# Reading a minibinder interface, residue by residue: a C39 family peptidase

The target is a C39 family peptidase from Chloroflexota bacterium, and the binder is a 64-residue minibinder.

Target sequence: MPSTIRLPHRQQEFDYSCLPACARMILAAFGREVPEAELRQLLKTRASVGTHTLHFRNLDAVGFEADWPYPSTLNDVRDHVERGLPVVVFLWTGALKHWPETAGVDYLHTAVAVGFTDDGILLHDPKFLDGPTEIPLEDFLEAWRLADHLIALIRLHK

Starting design: MSEEEKRLYEFEERHQNRQFEKLRKKYGDEKTDKFIAWLIENGLLDGGMSLVNPEELLEEFESQ

In silico complex, binder last:
Amino acid sequence: MPSTIRLPHRQQEFDYSCLPACARMILAAFGREVPEAELRQLLKTRASVGTHTLHFRNLDAVGFEADWPYPSTLNDVRDHVERGLPVVVFLWTGALKHWPETAGVDYLHTAVAVGFTDDGILLHDPKFLDGPTEIPLEDFLEAWRLADHLIALIRLHK
Amino acid sequence: MSEEEKRLYEFEERHQNRQFEKLRKKYGDEKTDKFIAWLIENGLLDGGMSLVNPEELLEEFESQ
């Protein structure tokens, strides 16, 4: 098996709560189980709308290093994952071929990248009950490109 | 406003505009304009964010 970060999966509680759910999974991997509701409050998630990327930095106030999302490269994502650092990736759902067509939506979504395979990337996608899910690398790259290659990182602050 | 803040606002606005363009193609300009007005009235477009699942919100709008 390729090297894969062990991340406890947590499904998003609402259609609009993907970013708080991603944060929840990463914090859980650091040994800090925080209810999604507290993360929605911290990140100023709005019902039916979602979480503005500017609020991702708010995690810094509760003992984690987090800054605003920024554009990255595939090599940087691979390097982060190989060092054991999960990567929040921003994806345009209209390009995600593995999502059911009945979900049928074109919006910005987030998932946590935890590994690579010969042909794909392993994502903890909070839309789904469990994970990680392998998707073809070309599908990931298109959805990620349409979201400006944005990533976000959370590190444990000492 | 820093350049990084501006980039993130423009990022969200660009994707919001992409969403509305798809709605106009599917449902026409008149319905989409009324939906946008409803979104504004309910504060759902504050901050220029793209929407999660805009067709579900459209269904809510039409159920009014």

Every structure and every outcome below was computed by a structure prediction model, and none has been checked by experiment.

## The V52 loop and the middle of helix 1

The first step was V52F, made in the starting design, which served as the first working design. V52 sits in a binder loop, where it packed against the target's D15, Y16 and Y107. What V52F did to binding, relative to the working design, was predicted to be essentially nothing, so V52 stayed. F52 kept all three contacts and added V49, along with a backbone-to-backbone hydrogen bond to V49. The larger aromatic ring found more to touch, but the extra contact brought no predicted gain.

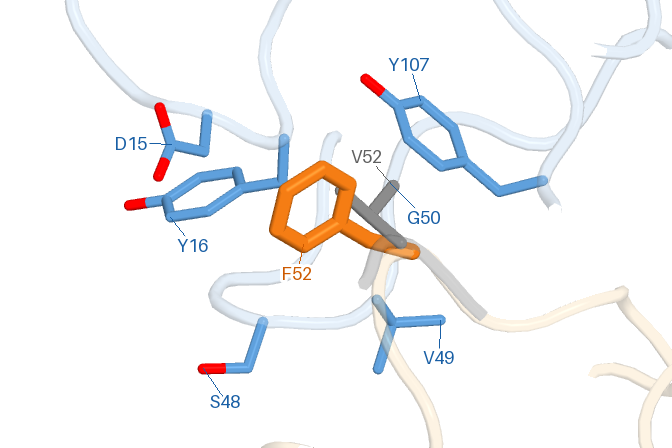
V52F in close-up, with the old side chain in gray, the new one in orange and the target's residues, including D15, Y16, V49 and Y107, in blue. In every panel, a dashed line is a polar contact in that particular model; a bond that most other predictions lack is treated as absent in the text.

The next step was E12I, on helix 1. E12 had only grazing contact with the target's T51, H52, T53 and L108. Per the model, binding after E12I moved neither up nor down, and the mutation was not carried forward. I12 packed on H52, but neighboring binder residues lost contacts: E5 with L54, Y9 with H52, and R7 its hydrogen bond to the backbone of P69. A plausible reading is that these losses offset what the greasier side chain gained.

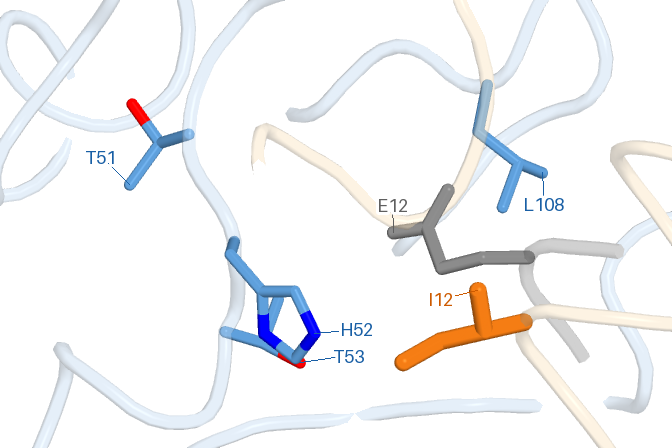
E12I in close-up, near the target's T51, H52, T53 and L108.

One position earlier on the helix came F11Y. F11 packed on the target's L108, A147, D148 and L150, a mostly hydrophobic patch. Incorporating F11Y was predicted not to alter affinity, and F11 was retained. Y11 still packed on D148 and L150 but no longer on L108 or A147. Tyrosine is phenylalanine plus a hydroxyl, so a small effect is unsurprising.

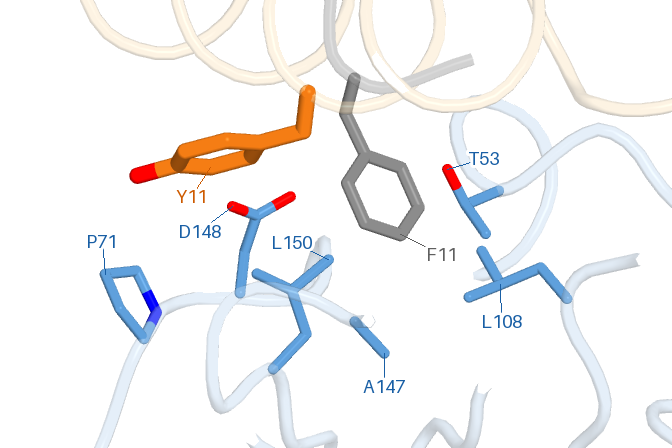
F11Y in close-up, with the target's L108, A147, D148 and L150 among the residues drawn.

The next step combined three mutations: E12M on helix 1, and M49Q and L51H in the loop that follows the binder's second helix. M49 packed on the target's V49, G50, T51 and H52, while L51 sat lightly against V49 and Y107. What the trio did to binding, relative to the working design, was predicted to be a reduction, so all three were dropped. M12 made no lasting contact, Q49 only brushed its neighbors, and H51 remained loosely placed. Losing the methionine's packing may have contributed, but this step alone cannot say which mutation did the harm.

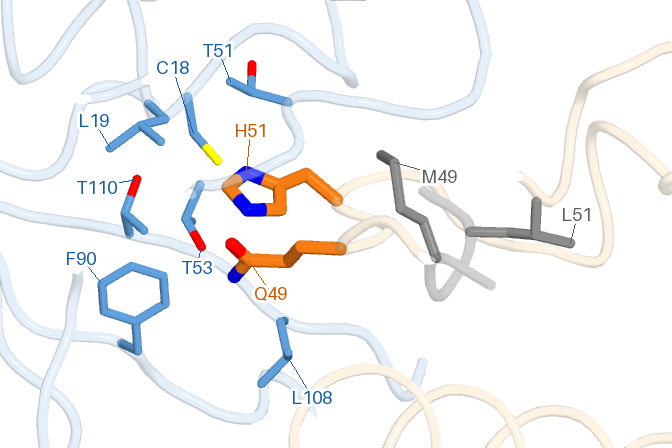
M49Q and L51H in close-up, near the target's T51, T53, F90 and L108.

## The far end of helix 1, and F11 again

Another trio followed: K22F toward the end of helix 1, with E56Q and L57I on helix 3. K22 formed a salt bridge with the target's D106, E56 lay close to D15 with the same negative charge, and L57 lightly touched S48. Per the model, binding after these mutations moved neither up nor down, and the working design was unchanged. F22 gave up the salt bridge and packed on V105 instead, Q56 removed the like-charge pairing, and I57 packed on S48. Gains and losses may have canceled, though the combination hides each share.

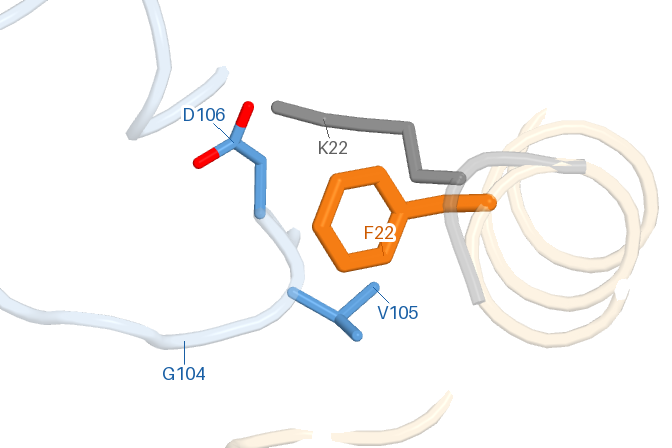
K22F in close-up, beside the target's G104, V105 and D106.

F11 was then changed to a smaller side chain, F11V. In the working design, F11 still covered the target's L108, A147, D148 and L150. Incorporating F11V was predicted to boost affinity, and V11 became part of the working design. V11 packed only on D148 and L150, the same pair that Y11 had kept, so its own contacts do not explain the gain. The whole binder shifted, however, and H15 picked up packing on A147 and a hydrogen bond to D148. The benefit may have come from that rearrangement.

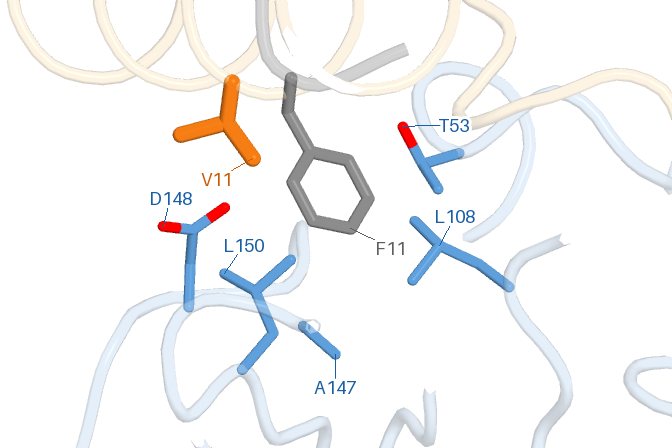
F11V in close-up, with the target's L108, A147, D148 and L150 among the residues drawn.

## The L51 to N53 loop and H15

L51N came next, in the binder loop. In the new working design, L51 packed on the target's V49. What L51N did to binding, relative to the working design, was predicted to be a large reduction, and L51 was kept. The N51 side chain made a hydrogen bond to the backbone of T51 but lost the packing on V49, and the binder shifted again. The likely reason is that a polar side chain replaced a greasy one beside a valine, and one hydrogen bond did not make up for it.

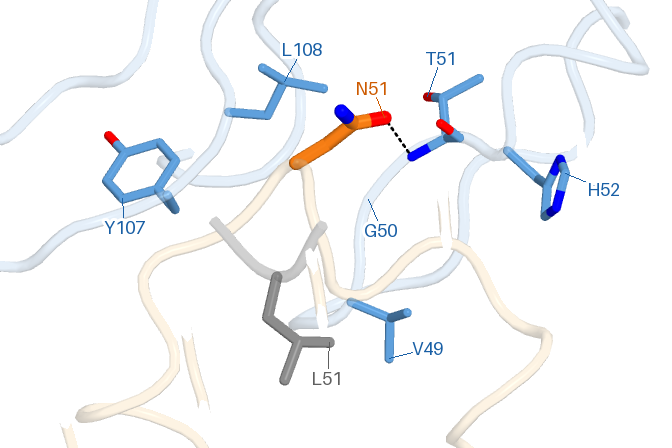
L51N in close-up, with the old binder laid onto the new pose, near the target's V49, T51 and H52.

On helix 1, the following step was H15N. H15 packed on the target's L108, A147 and D148 and hydrogen-bonded to D148. Per the model, binding after H15N moved downward, so H15 remained. N15 packed on W92 alone. Asparagine is smaller and more polar than histidine, and the lost contact with L108 and A147 probably mattered.

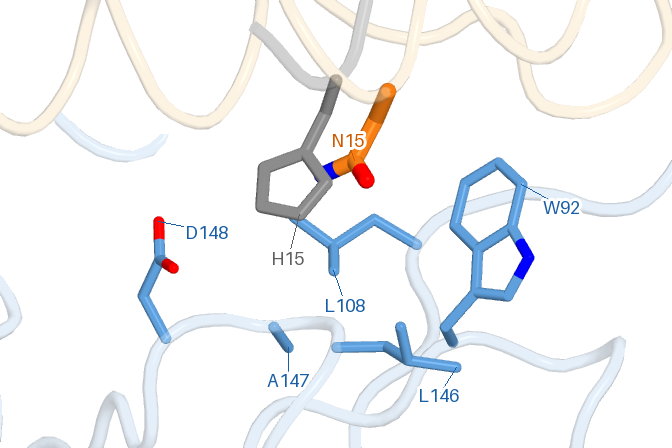
H15N in close-up, near the target's W92, L108, A147 and D148.

M49Q was then tested by itself. M49 now packed on the target's T53, L108 and L150. Incorporating M49Q was predicted to reduce affinity, and methionine stayed. Q49 was far from idle: it packed on V49 and H52 and hydrogen-bonded to the backbone of G50 and T51. It did leave L108 and L150, however, and exchanging hydrophobic packing for polar contact is a reasonable explanation.

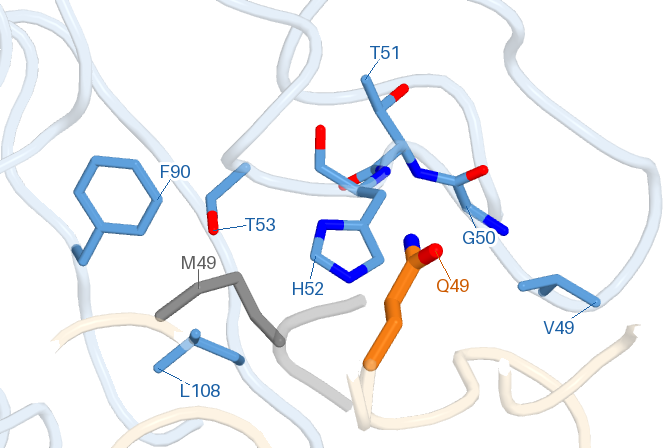
M49Q in close-up, near the target's G50, T51, H52, L108 and other neighbors.

Further along the loop came N53S. N53 packed on the target's S48 and shared a backbone-to-backbone hydrogen bond with it. What N53S did to binding, relative to the working design, was predicted to be a reduction, and N53 was retained. S53 kept both interactions, so the contacts do not explain the result.

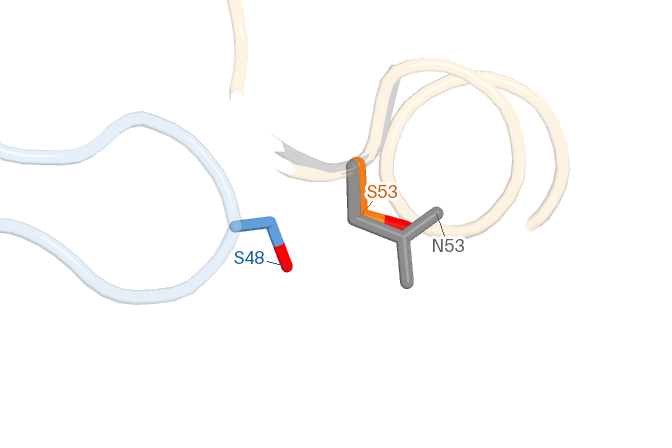
N53S in close-up, beside the target's S48.

## The polar and charged face of helix 1

Q19M swapped one side chain for another of similar length. Q19 packed on the target's V105, and its side chain hydrogen-bonded to the backbone of D106. Per the model, binding after Q19M moved sharply downward, and Q19 was kept. M19 only skimmed W92 and D106. Methionine cannot replace the amide's hydrogen bond, which is the most likely cost.

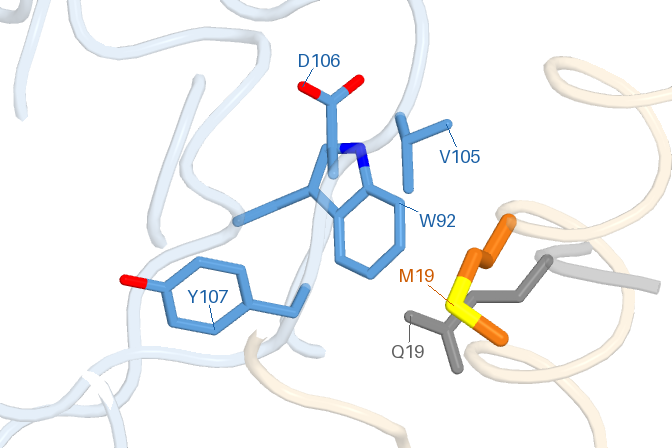
Q19M in close-up, near the target's W92, V105 and D106.

The neighboring position was changed by R18D. R18 packed on the target's W92 and hydrogen-bonded to the backbone of L146. Incorporating R18D was predicted to reduce affinity by a large margin, so arginine stayed for the time being. D18 had no lasting contact with the target. Aspartate is short and charged, and it probably left W92 uncovered.

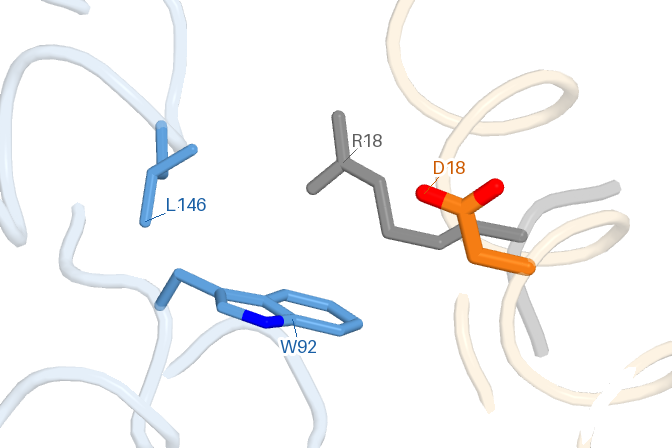
R18D in close-up, near the target's W92 and L146.

Three mutations were then made together: H15L and K22Q on helix 1, and G48S in the loop. H15 had its contacts with the target's L108, A147 and D148, K22 barely reached V105, and G48 made a hydrogen bond to H52 through its own backbone. What the trio did to binding, relative to the working design, was predicted to be an improvement, and all three were carried forward. L15 packed on W92 and L108. Q22 packed on V105 and D106 and hydrogen-bonded to both the side chain and the backbone of D106. S48 touched its surroundings only lightly. Leucine against a hydrophobic pair and an amide beside an acid both make chemical sense, but the gain cannot be divided among the three.

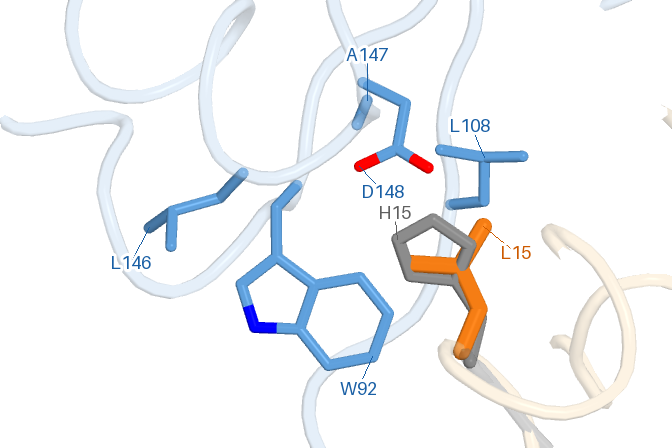
H15L in close-up, near the target's W92, L108, A147 and D148.

## Helix 3, R18 and M49

E55P fell near the start of helix 3. E55 packed on the target's V105. Per the model, binding after E55P moved downward, and E55 stayed. P55 packed on A103 instead. Trading one small contact for another does not account for the drop.

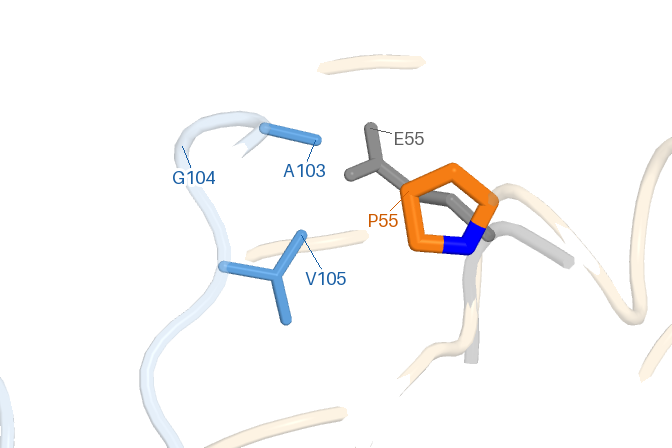
E55P in close-up, near the target's A103, G104 and V105.

Position 18 was revisited with R18L. R18 packed on the target's W92 and L146 and hydrogen-bonded to the L146 backbone. Incorporating R18L was predicted to boost affinity, and L18 joined the working design. L18 kept W92 but gave up L146, and the binder's R14 lost its salt bridge with D148. Even so, the prediction improved, which suggests that a greasy side chain against the tryptophan was worth more here than arginine's charge and hydrogen bond.

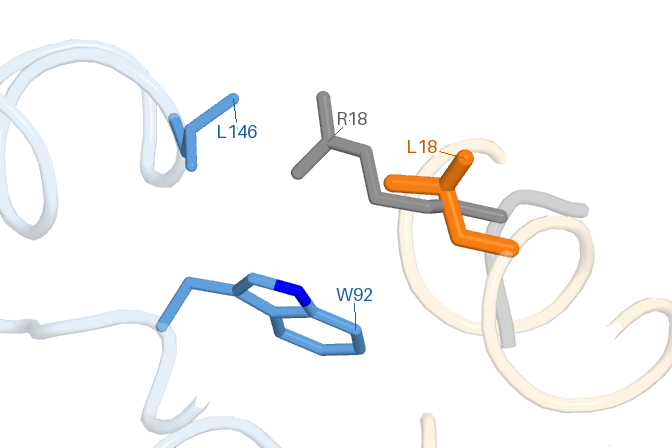
R18L in close-up, near the target's W92 and L146.

M49Y put an aromatic residue in the loop. M49 packed on the target's V49, G50, T51 and H52. What M49Y did to binding, relative to the working design, was predicted to be a reduction, and M49 was kept. Y49 packed on T53, L108 and L150, while the binder's L8 lost T53 and L54, and E4 lost W68. The bulkier ring may have disturbed that neighboring packing.

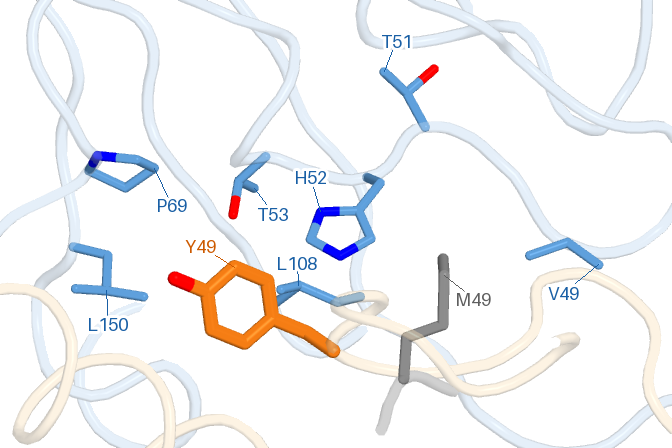
M49Y in close-up, near the target's V49, T51, H52, L108 and L150.

The best design was therefore the one that included R18L. It differs from the start by F11V, H15L, R18L, K22Q and G48S, and was predicted to bind far better than the starting design.

Final design: MSEEEKRLYEVEERLQNLQFEQLRKKYGDEKTDKFIAWLIENGLLDGSMSLVNPEELLEEFESQ

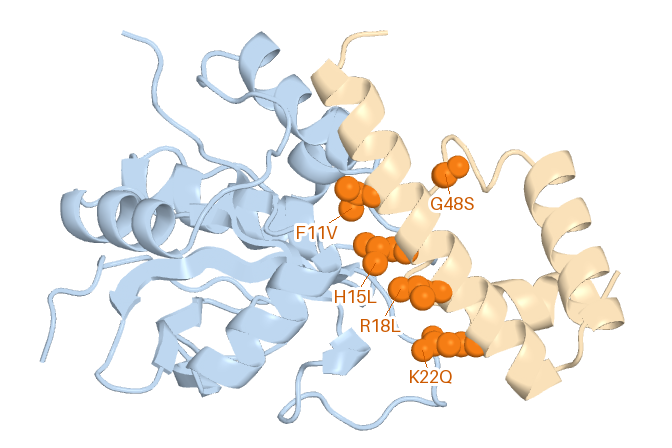
The whole final complex, with the target in pale blue, the binder in pale orange and the side chains that differ from the start as orange spheres.

## What this target wants from a binder

The predictions favor a helix 1 that lays hydrophobic side chains on the target's exposed greasy residues. In the final model, L8 covers W68 and L54, L15 covers W92 and L108, and L18 rests on W92. Position 18 gives the clearest lesson: leucine was favored over arginine, and aspartate was strongly disfavored. At position 15, asparagine was disfavored, while leucine arrived only as part of a favorable trio. At position 11, valine was favored over phenylalanine, with tyrosine no different from phenylalanine, so filling more space there is not a goal in itself.

Near D106, the predictions favor side chains that can hydrogen-bond. Q19 should keep its amide, and Q22 looks well suited, though its own contribution was never isolated.

In the loop, M49 and L51 call for hydrophobic side chains: methionine was favored over both glutamine and tyrosine, and leucine strongly over asparagine. N53 and E55 are best left alone, although the contacts do not show why. V52 tolerated a larger ring without benefit. Above all, the predictions advise against placing an acid opposite W92, a polar group opposite V49, or judging a mutation by its number of contacts alone.